How does a small helical protein hold on to a surface that is mostly hydrophobic β-strand? The site on Outer membrane protein X offers aliphatic and aromatic side chains, interspersed with glycines and bordered by more polar loops. A binder must match that uneven surface while keeping its own fold.

Target: MKYKSVVLSILFASHVNAADLYLIAGGFSKHYDPAGQNEIHPSIGVQYDNFSVIYVQKNSIEKQSIQVSWSDDFYQSEWVNVGYRLGLATGYDTGTKFDDNKRTYHGVDWGHGIAPVAAIELTIPTPVPKLSIMVDGMWNAVVFGVKYQFN

Starting binder: NNDDSDLELFFEFARILLEAARENDDDDDDGDDEEERRRLKDILRRIRPIMKEHYGDDVPEDVFDLFESFLQ

Backbone model:
């Protein structure tokens, strides 16, 4: 039980600053090994401090998805912040047909179409204040979006 | 202070997102891109006045316009 307590403490204690509120919008992806996946993911989300809820209209297998995730940066500079994003997403039911029924999803499904989210996330500032580009490197794809900090 | 108010805004925003997902539960593949885009724009339209009321002049109107264009 010691390692579970340590991991949980790290995730919740990684920020001691005032909470930030963000608007997230996505986006598109590029899969490393293309297999007919959808690469256009219109989405909108909200992040409070480390915790996000993101509505994805159409995921990689052409299904609606809700993501909940925890994110934190471990490197910060004027040019880029580097961090991670860990969470869960819906809409990844095993057996789902996509790409005009030419493909069947056999990827990760932890039950009820729930798949893990794990990414290294780059946050790249833009010339517009408080507006950044998000680049998430995942095991199967890179995903692009934007993030705006309200406060 | 602001942290409590921001958390309430987060839950209101999250609720709007989850309601959109539930209302869409049986409409997953019609290929009606305009309806799908309109739904995302409606989410932003619901959120925009809430954020403006809370943050006032600190939230530029151009940011919401940019996000609406990005989702087009």
């Amino acid at each position: 039980m010691k390692y579970k307590s340590v991991v949980l403490s790290i995730l919740f204690a990684s920020h001691v600053n005032a909470a930030d509120l963000y608007l997230i919008a996505g986006g598109f992806s590029k899969h490393y090994d293309p297999a007919g996946q959808n690469e256009i993911h219109p989405s909108i989300g909200v992040q409070y401090d480390n915790f996000s809820v993101i509505y994805v209209q159409k995921n990689s297998i052409e299904k609606q998805s809700i993501q909940v995730s925890w994110s934190d940066d471990f490197y910060q500079s004027e040019w880029v912040n580097v961090g991670y994003r860990l969470g869960l997403a819906t809409g990844y039911d095993t057996g789902t047909k996509f790409d005009d029924n030419k493909r069947t999803y056999h990827g990760v499904d932890w039950g009820h179409g729930i798949a893990p989210v794990a990414a290294i996330e780059l946050t790249i500032p833009t010339p517009v204040p408080k507006l950044s580009i998000m680049v998430d490197g995942m095991w199967n794809a890179v995903v692009f979006g934007v993030k705006y900090q309200f406060n | 202070n602001n942290d409590d108010s921001d958390l309430e805004l987060f839950f209101e925003f999250a609720r709007i997102l989850l309601e959109a997902a539930r209302e869409n539960d049986d409409d997953d593949d019609d290929g009606d891109d305009e309806e799908e885009r309109r739904r995302l724009k409606d989410i932003l339209r619901r959120i925009r006045p809430i954020m403006k009321e809370h943050y006032g002049d600190d939230v530029p109107e151009d940011v919401f316009d940019l996000f609406e264009s990005f989702l087009q």

The binder has three helices. All structures and effects here come from a computer model's assessment of the interface, and none has been confirmed by experiment. Each step mutates the parent, the best design so far, which is replaced only when a variant ranks better. Target residues are always labelled as such; all others belong to the binder.

Q: What does L7G/D28Y/F67M/L71M do to the starting design?

A: It is predicted to bind much more weakly, and the model cannot place it reliably. In the parent, L7 in helix 1 rests on target Y48, and F67 in helix 3 covers target L23, A25, L131, V146 and Y148. Nearby L71 only grazes the target, and loop residue D28 makes no lasting contact. Glycine removes a side chain and destabilizes helices, while methionine lacks a broad ring; either could contribute.

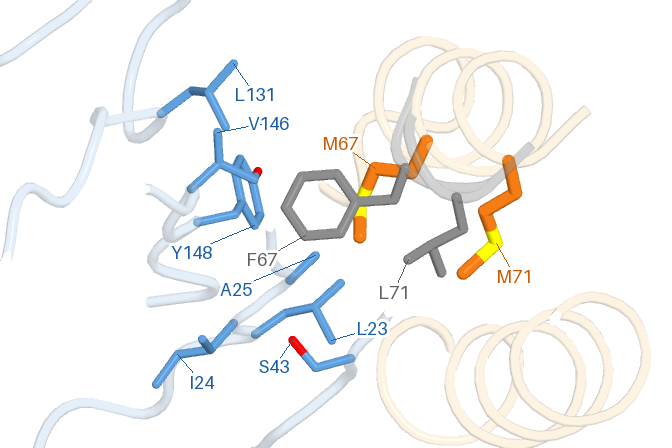
F67M and L71M, overlaid on the parent's pose near target L23, A25 and V146, with old side chains gray, new ones orange and target residues blue. Dashes in these pictures mark polar contacts in a single prediction; only those that persist from model to model count as bonds in the text.

Q: How does F64N/F67S fare in helix 3?

A: It ranks worse, with no dependable pose. F64 lies against target F150 in the parent, beside the hydrophobic patch under F67. Small polar side chains probably cover these surfaces poorly, though their separate effects are unknown.

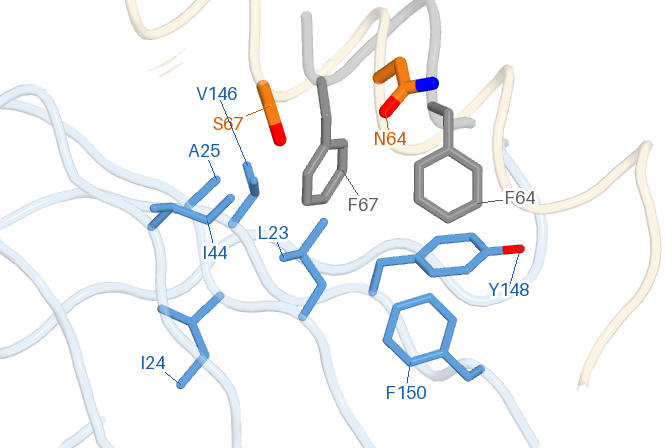
F64N and F67S near target L23, V146, Y148 and F150.

Q: What follows from D3W/D6Y/F10H/V59F?

A: The variant falls far behind in the prediction, and its position is uncertain. In the parent's helix 1, D3 has a backbone hydrogen bond with target Y48, D6 bonds to target N151, and F10 spans target L21, V46, Q47, Y48 and F51. Loop residue V59 touches target F150. Polar histidine may suit F10's pocket badly, but the added bulk elsewhere could also interfere.

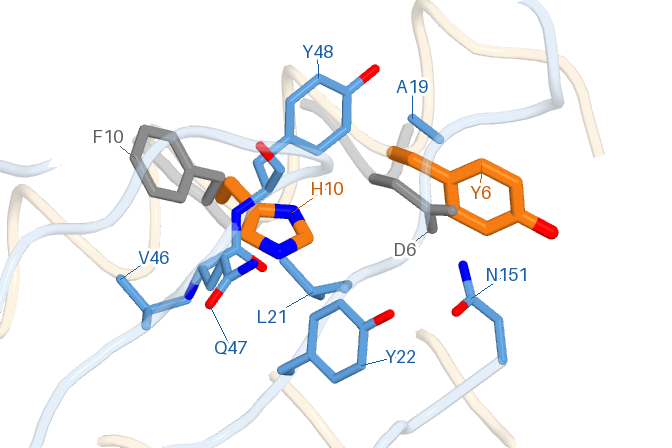
F10H and D6Y, overlaid on the parent's pose near target L21, V46, Y48 and N151.

Q: And L9K/D28E/E36A/F67L?

A: This set is expected to hurt greatly, and no convincing complex emerges. L9K puts a charge where helix 1 met target L21, E36A shortens a helix 2 side chain that touched target Q57, and F67L shrinks the cover over the patch around target V146. D28E alters a loop position without stable contacts. Lost hydrophobic packing is a plausible cause.

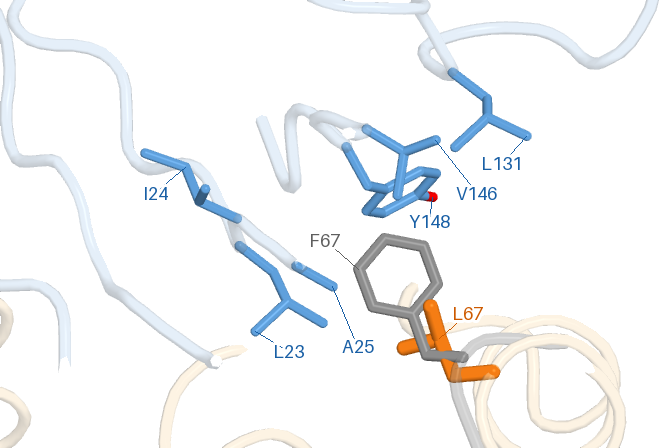
F67L, overlaid on the parent's pose near target L23, A25, V146 and Y148.

Q: What happens with L40M/I47M/L71Y?

A: It is predicted to bind much more tightly and becomes the parent. In helix 2, M40 keeps leucine's contacts with target P42, I44, Y55 and Q57 and adds target S43. M47 reaches target I44, whereas I47 had no consistent partner.

In helix 3, Y71 replaces a glancing contact with packing against target P42 and I44 and hydrogen bonds to the backbone of target G26 and S43. Elsewhere, E36 gains a salt bridge to target K58, while F13 and M51 lose some packing. Flexible methionines and a hydroxyl-tipped ring plausibly fill this region better, but the credit is shared.

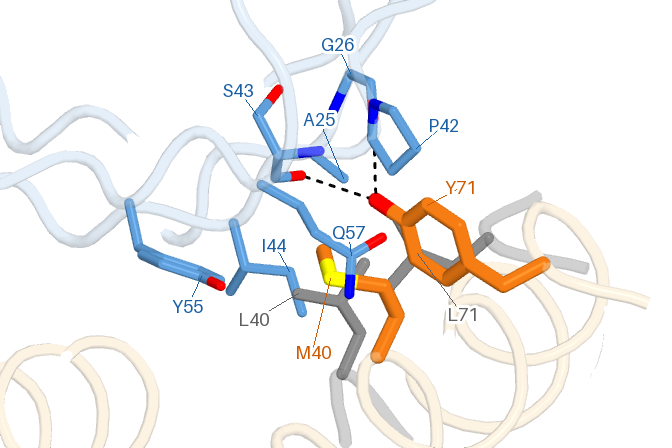
L40M and L71Y near target G26, P42, S43 and I44.

Q: How does D3W/I43K compare with this parent?

A: It ranks much worse. W3 retains the backbone bond to target Y48 but adds no steady packing. In helix 2, I43 touched target I44 and Y55, whereas K43 keeps only the former. A charge beside this hydrophobic surface may be costly, although tryptophan's role cannot be separated. A new salt bridge from D33 to target K58 does not rescue the variant.

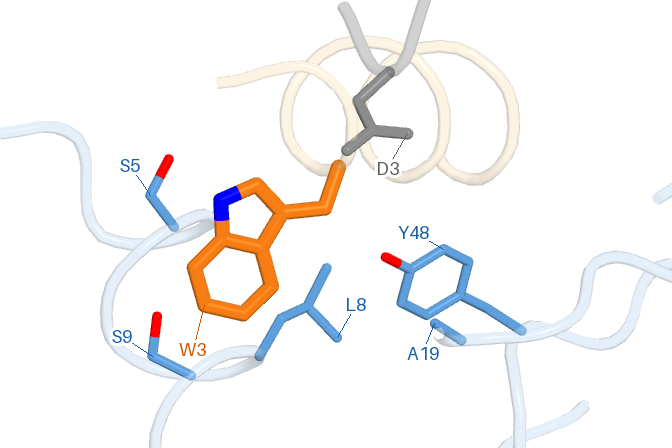
D3W near target A19 and Y48.

Q: What is the effect of F13L/E36M/P60D?

A: The prediction is essentially unchanged, so the parent stays. L13 in helix 1 meets target V46 just as phenylalanine did. M36 keeps its contacts with target Q57 and trades the salt bridge to target K58 for packing. In the loop, D60 exchanges proline's packing on target Y148 and F150 for a backbone hydrogen bond with that tyrosine. The salt bridge seems dispensable, unless the effects cancel.

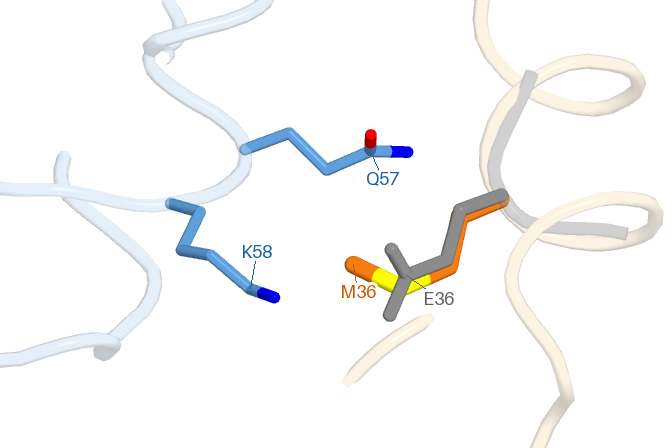
E36M beside target Q57 and K58.

Q: Where does D3N/F13L/E36R/Q72N land?

A: It comes out ahead in the prediction and is carried forward. N3 keeps the bond to target Y48 and adds one to the backbone of target A19, a natural job for an amide. L13 again touches target V46, and the terminal residue has no regular partner before or after. R36 keeps its hold on target Q57 but puts positive charge near target K58. The new hydrogen bond may help, as may renewed packing of binder Y55 on target L21; neither is isolated.

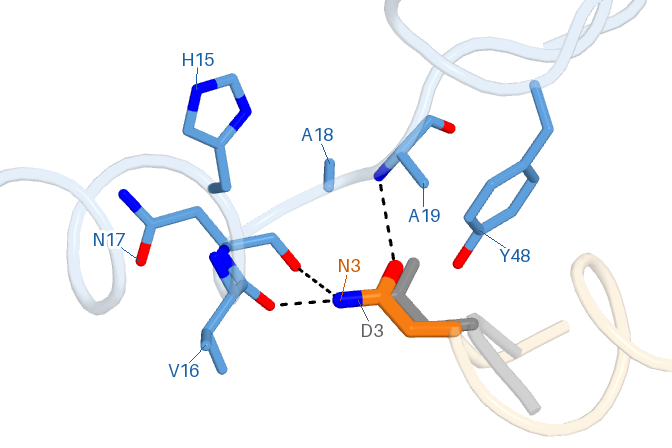
D3N near target A19 and Y48.

Q: What does D6E/L18T/F67L/Y71E bring?

A: It is expected to reduce affinity sharply, and the binder adopts a different pose. The parent's D6 bonded to target N151, L18 in helix 1 touched target I66, and F67 and Y71 seated helix 3. Now E6 pairs with target K58, T18 meets target V128 and L131, L67 lies on target I44 and V46, and E71 just brushes target Y48. Losing both rings and a hydrophobic leucine may undo the original fit.

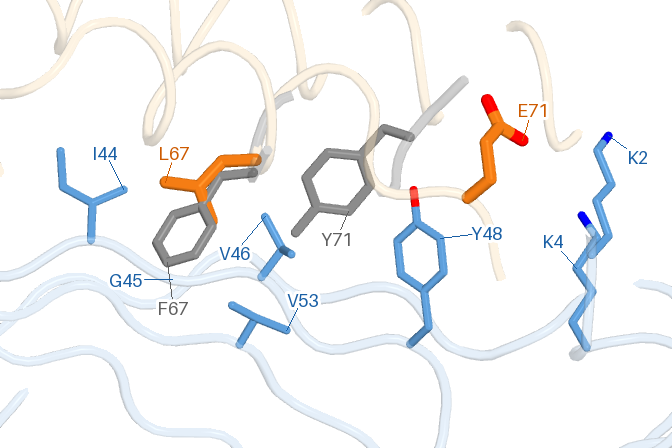
F67L and Y71E near target I44, V46 and Y48, with the old binder overlaid on the new pose.

Q: How is I43F/L44F/L66A judged?

A: It ranks far worse and yields no trustworthy pose. The parent's I43 and L44 both meet target I44, while L66 in helix 3 only skims target L131. Adjacent phenylalanines may crowd helix 2, and alanine may weaken the binder's own packing.

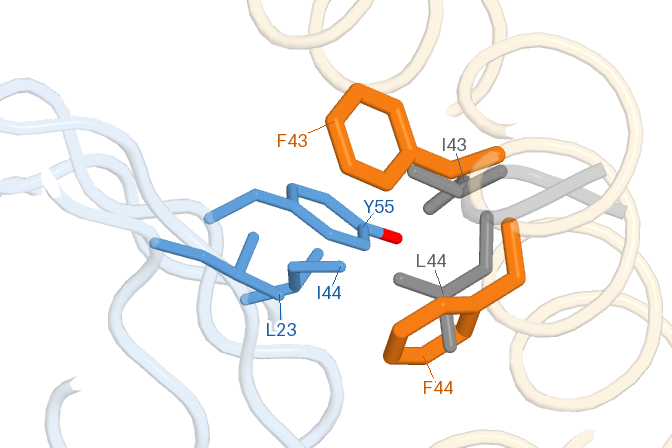
I43F and L44F near target L23, I44 and Y55.

Q: What comes of D25A/D27A?

A: The pair is expected to help, and this variant becomes the parent. Position 25, ending helix 1, still only grazes target Q64, and loop position 27 still has no steady partner. Elsewhere, V59 regains contact with target F150. The mutated residues' contacts do not explain the gain; less repulsion within this very acidic stretch is one possibility.

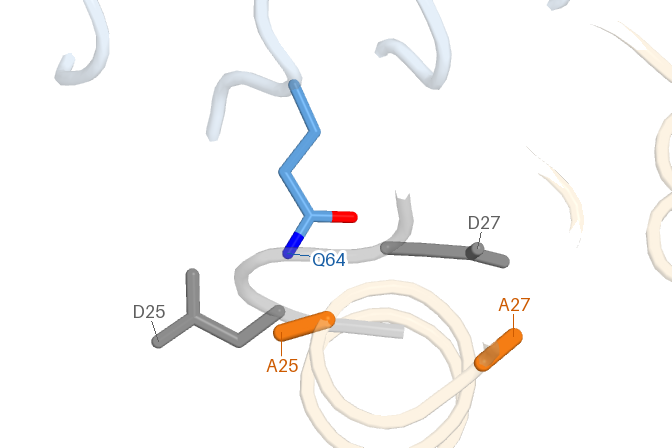
D25A and D27A near target Q64.

Q: What about L9Y/F10Y/F67L?

A: It is predicted to bind far more weakly. Y9 loses leucine's contact with target L21. Y10 also leaves that residue, although it forms hydrogen bonds to the backbone of target V46, F51 and V53. L67 scarcely reaches the patch that F67 covered, and A14 and L17 lose target V53. The new hydrogen bonds apparently cannot offset the lost packing.

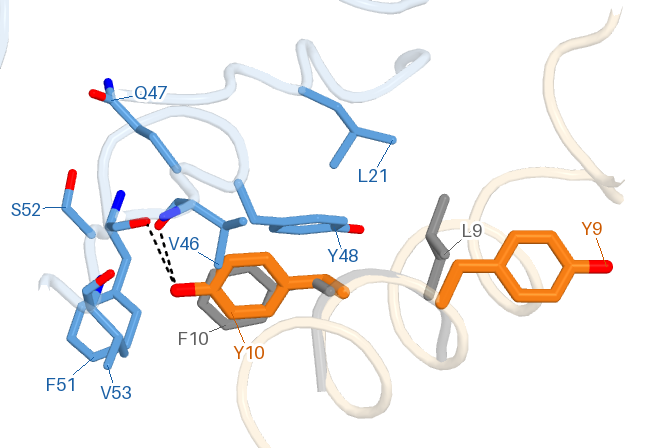
L9Y and F10Y near target L21, V46, F51 and V53.

Q: How does the model rate L13W/F70Y/Y71I?

A: It comes out far behind. W13 reaches beyond target V46 to target L21 and F150, and Y70 in helix 3 adds target G26 and G27 to its contacts with target A25 and V146. However, I71 touches only target I44 and has no hydroxyl to bond with the target backbone. F10 also loses target L21, perhaps displaced by tryptophan. Those losses may outweigh the wider coverage.

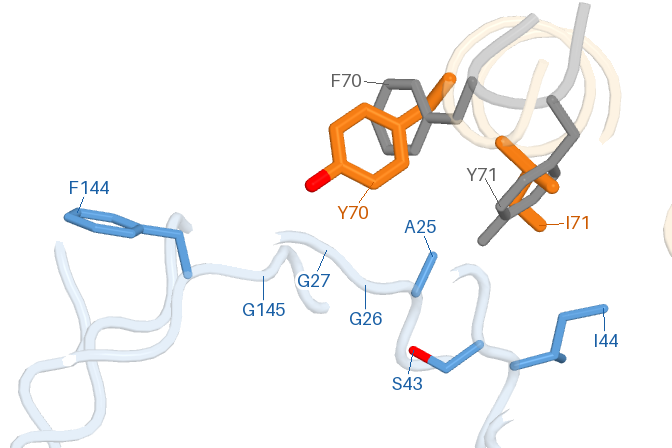
F70Y and Y71I near target A25, G26, S43 and I44.

Q: What results from L9M/N24A/Y71R?

A: The set is expected to hurt badly, and the pose changes. M9 meets target I66 instead of target L21. A24, late in helix 1, loses asparagine's hydrogen bond to target Q64, and R71 leaves tyrosine's site for target W70. Arginine can donate hydrogen bonds, but its charge and flexibility may make it a poor stand-in for the ring.

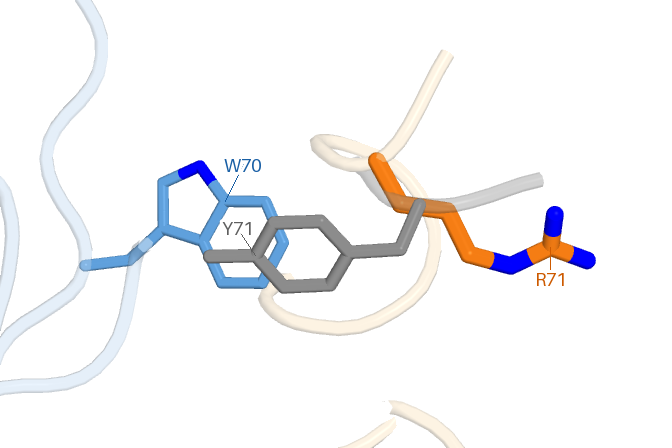
Y71R beside target W70, with the old binder overlaid on the new pose.

Q: How does L17V/I43Y/Y55W turn out?

A: It ranks much worse. In helix 1, V17 keeps target G45, V53 and Y55 but swaps target I44 for target I54. Y43 hardly touches target I44 and loses target Y55. In helix 2, W55 preserves contacts with target L21, F150 and N151. A14, L18 and N24 all lose their former partners, suggesting that the altered side chain shapes shift helix 1.

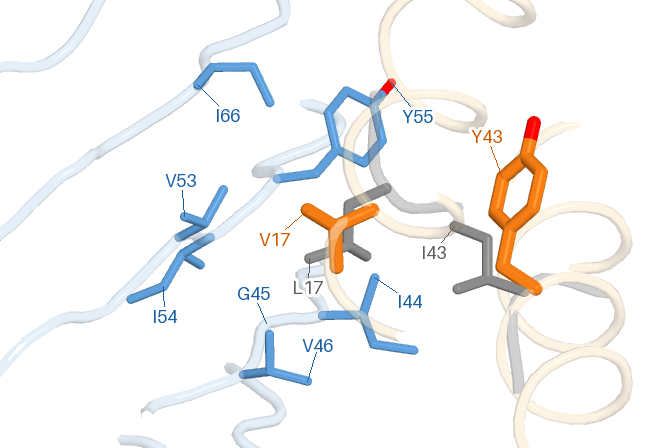
L17V and I43Y near target I44, V53 and Y55.

Q: What does M51L/L66F change?

A: Predicted binding stays about level, and the parent is retained. L51 in helix 2 keeps target F150 but loses target L21, while F66 turns a marginal contact with target L131 into real packing. F64 loses target F150 and V59 gains target Y148. These hydrophobic trades may simply balance.

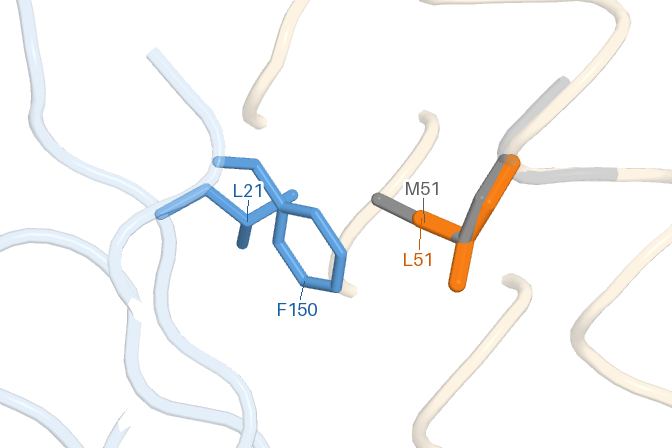
M51L near target L21 and F150.

Q: What is the outcome of D6T/L7V/M40Q?

A: It is expected to reduce affinity. T6 now leans on target Y48, which aspartate only brushed, and V7 keeps leucine's contact there, but N3 loses its bond to that residue. Q40 forms hydrogen bonds with target Q57 and the backbone of target S43 while giving up packing on target I44 and Y55. Hydrophobic cover may matter more here, although the helix 1 mutations could contribute.

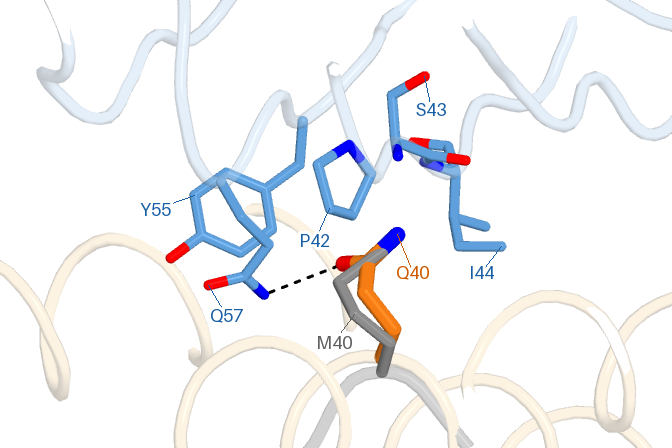
M40Q near target S43, I44, Y55 and Q57.

The best design carries L40M/I47M/L71Y, D3N/F13L/E36R/Q72N and D25A/D27A. It ranks far better than the start, and its modelled interface is confident.

Final binder: NNNDSDLELFFELARILLEAARENADADDDGDDEERRRRMKDILRRMRPIMKEHYGDDVPEDVFDLFESFYN

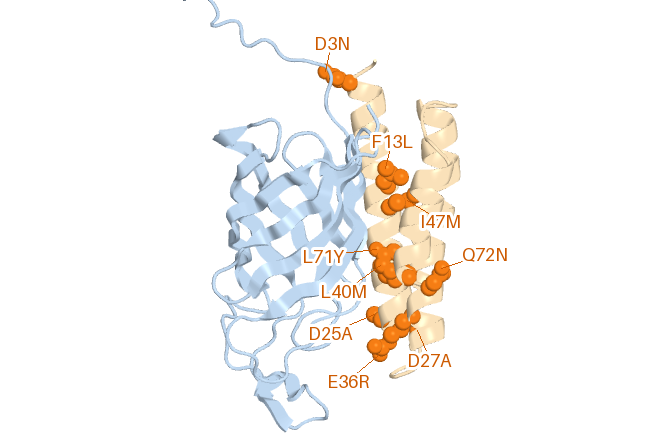
The whole final complex, with the target pale blue, the binder pale orange and side chains that differ from the start as orange spheres.

The predictions favor broad, well-fitted hydrophobic coverage of this target's strands. Because mutations came in groups, the preferences at single positions are inferences. Helix 1 appears to need F10 across target L21, V46 and Y48, supported by leucines at 7, 9, 17 and 18. Helix 2 does best with nonaromatic hydrophobic residues at 40, 43, 44 and 47 around target I44, with methionine at 40 and 47. Helix 3 favors phenylalanine at 67, over target L23 and V146, and tyrosine at 71, which both packs and bonds to target backbone. Every variant that replaces F67 or Y71 ranks worse.

At the edges, the predictions favor asparagines at 3 and 24 as hydrogen bond partners and less acidity at 25 and 27, while position 36 accepts varied long side chains. They argue against putting charges on the hydrophobic face, adding aromatic bulk at 43 and 44, or giving up established packing for extra hydrogen bonds.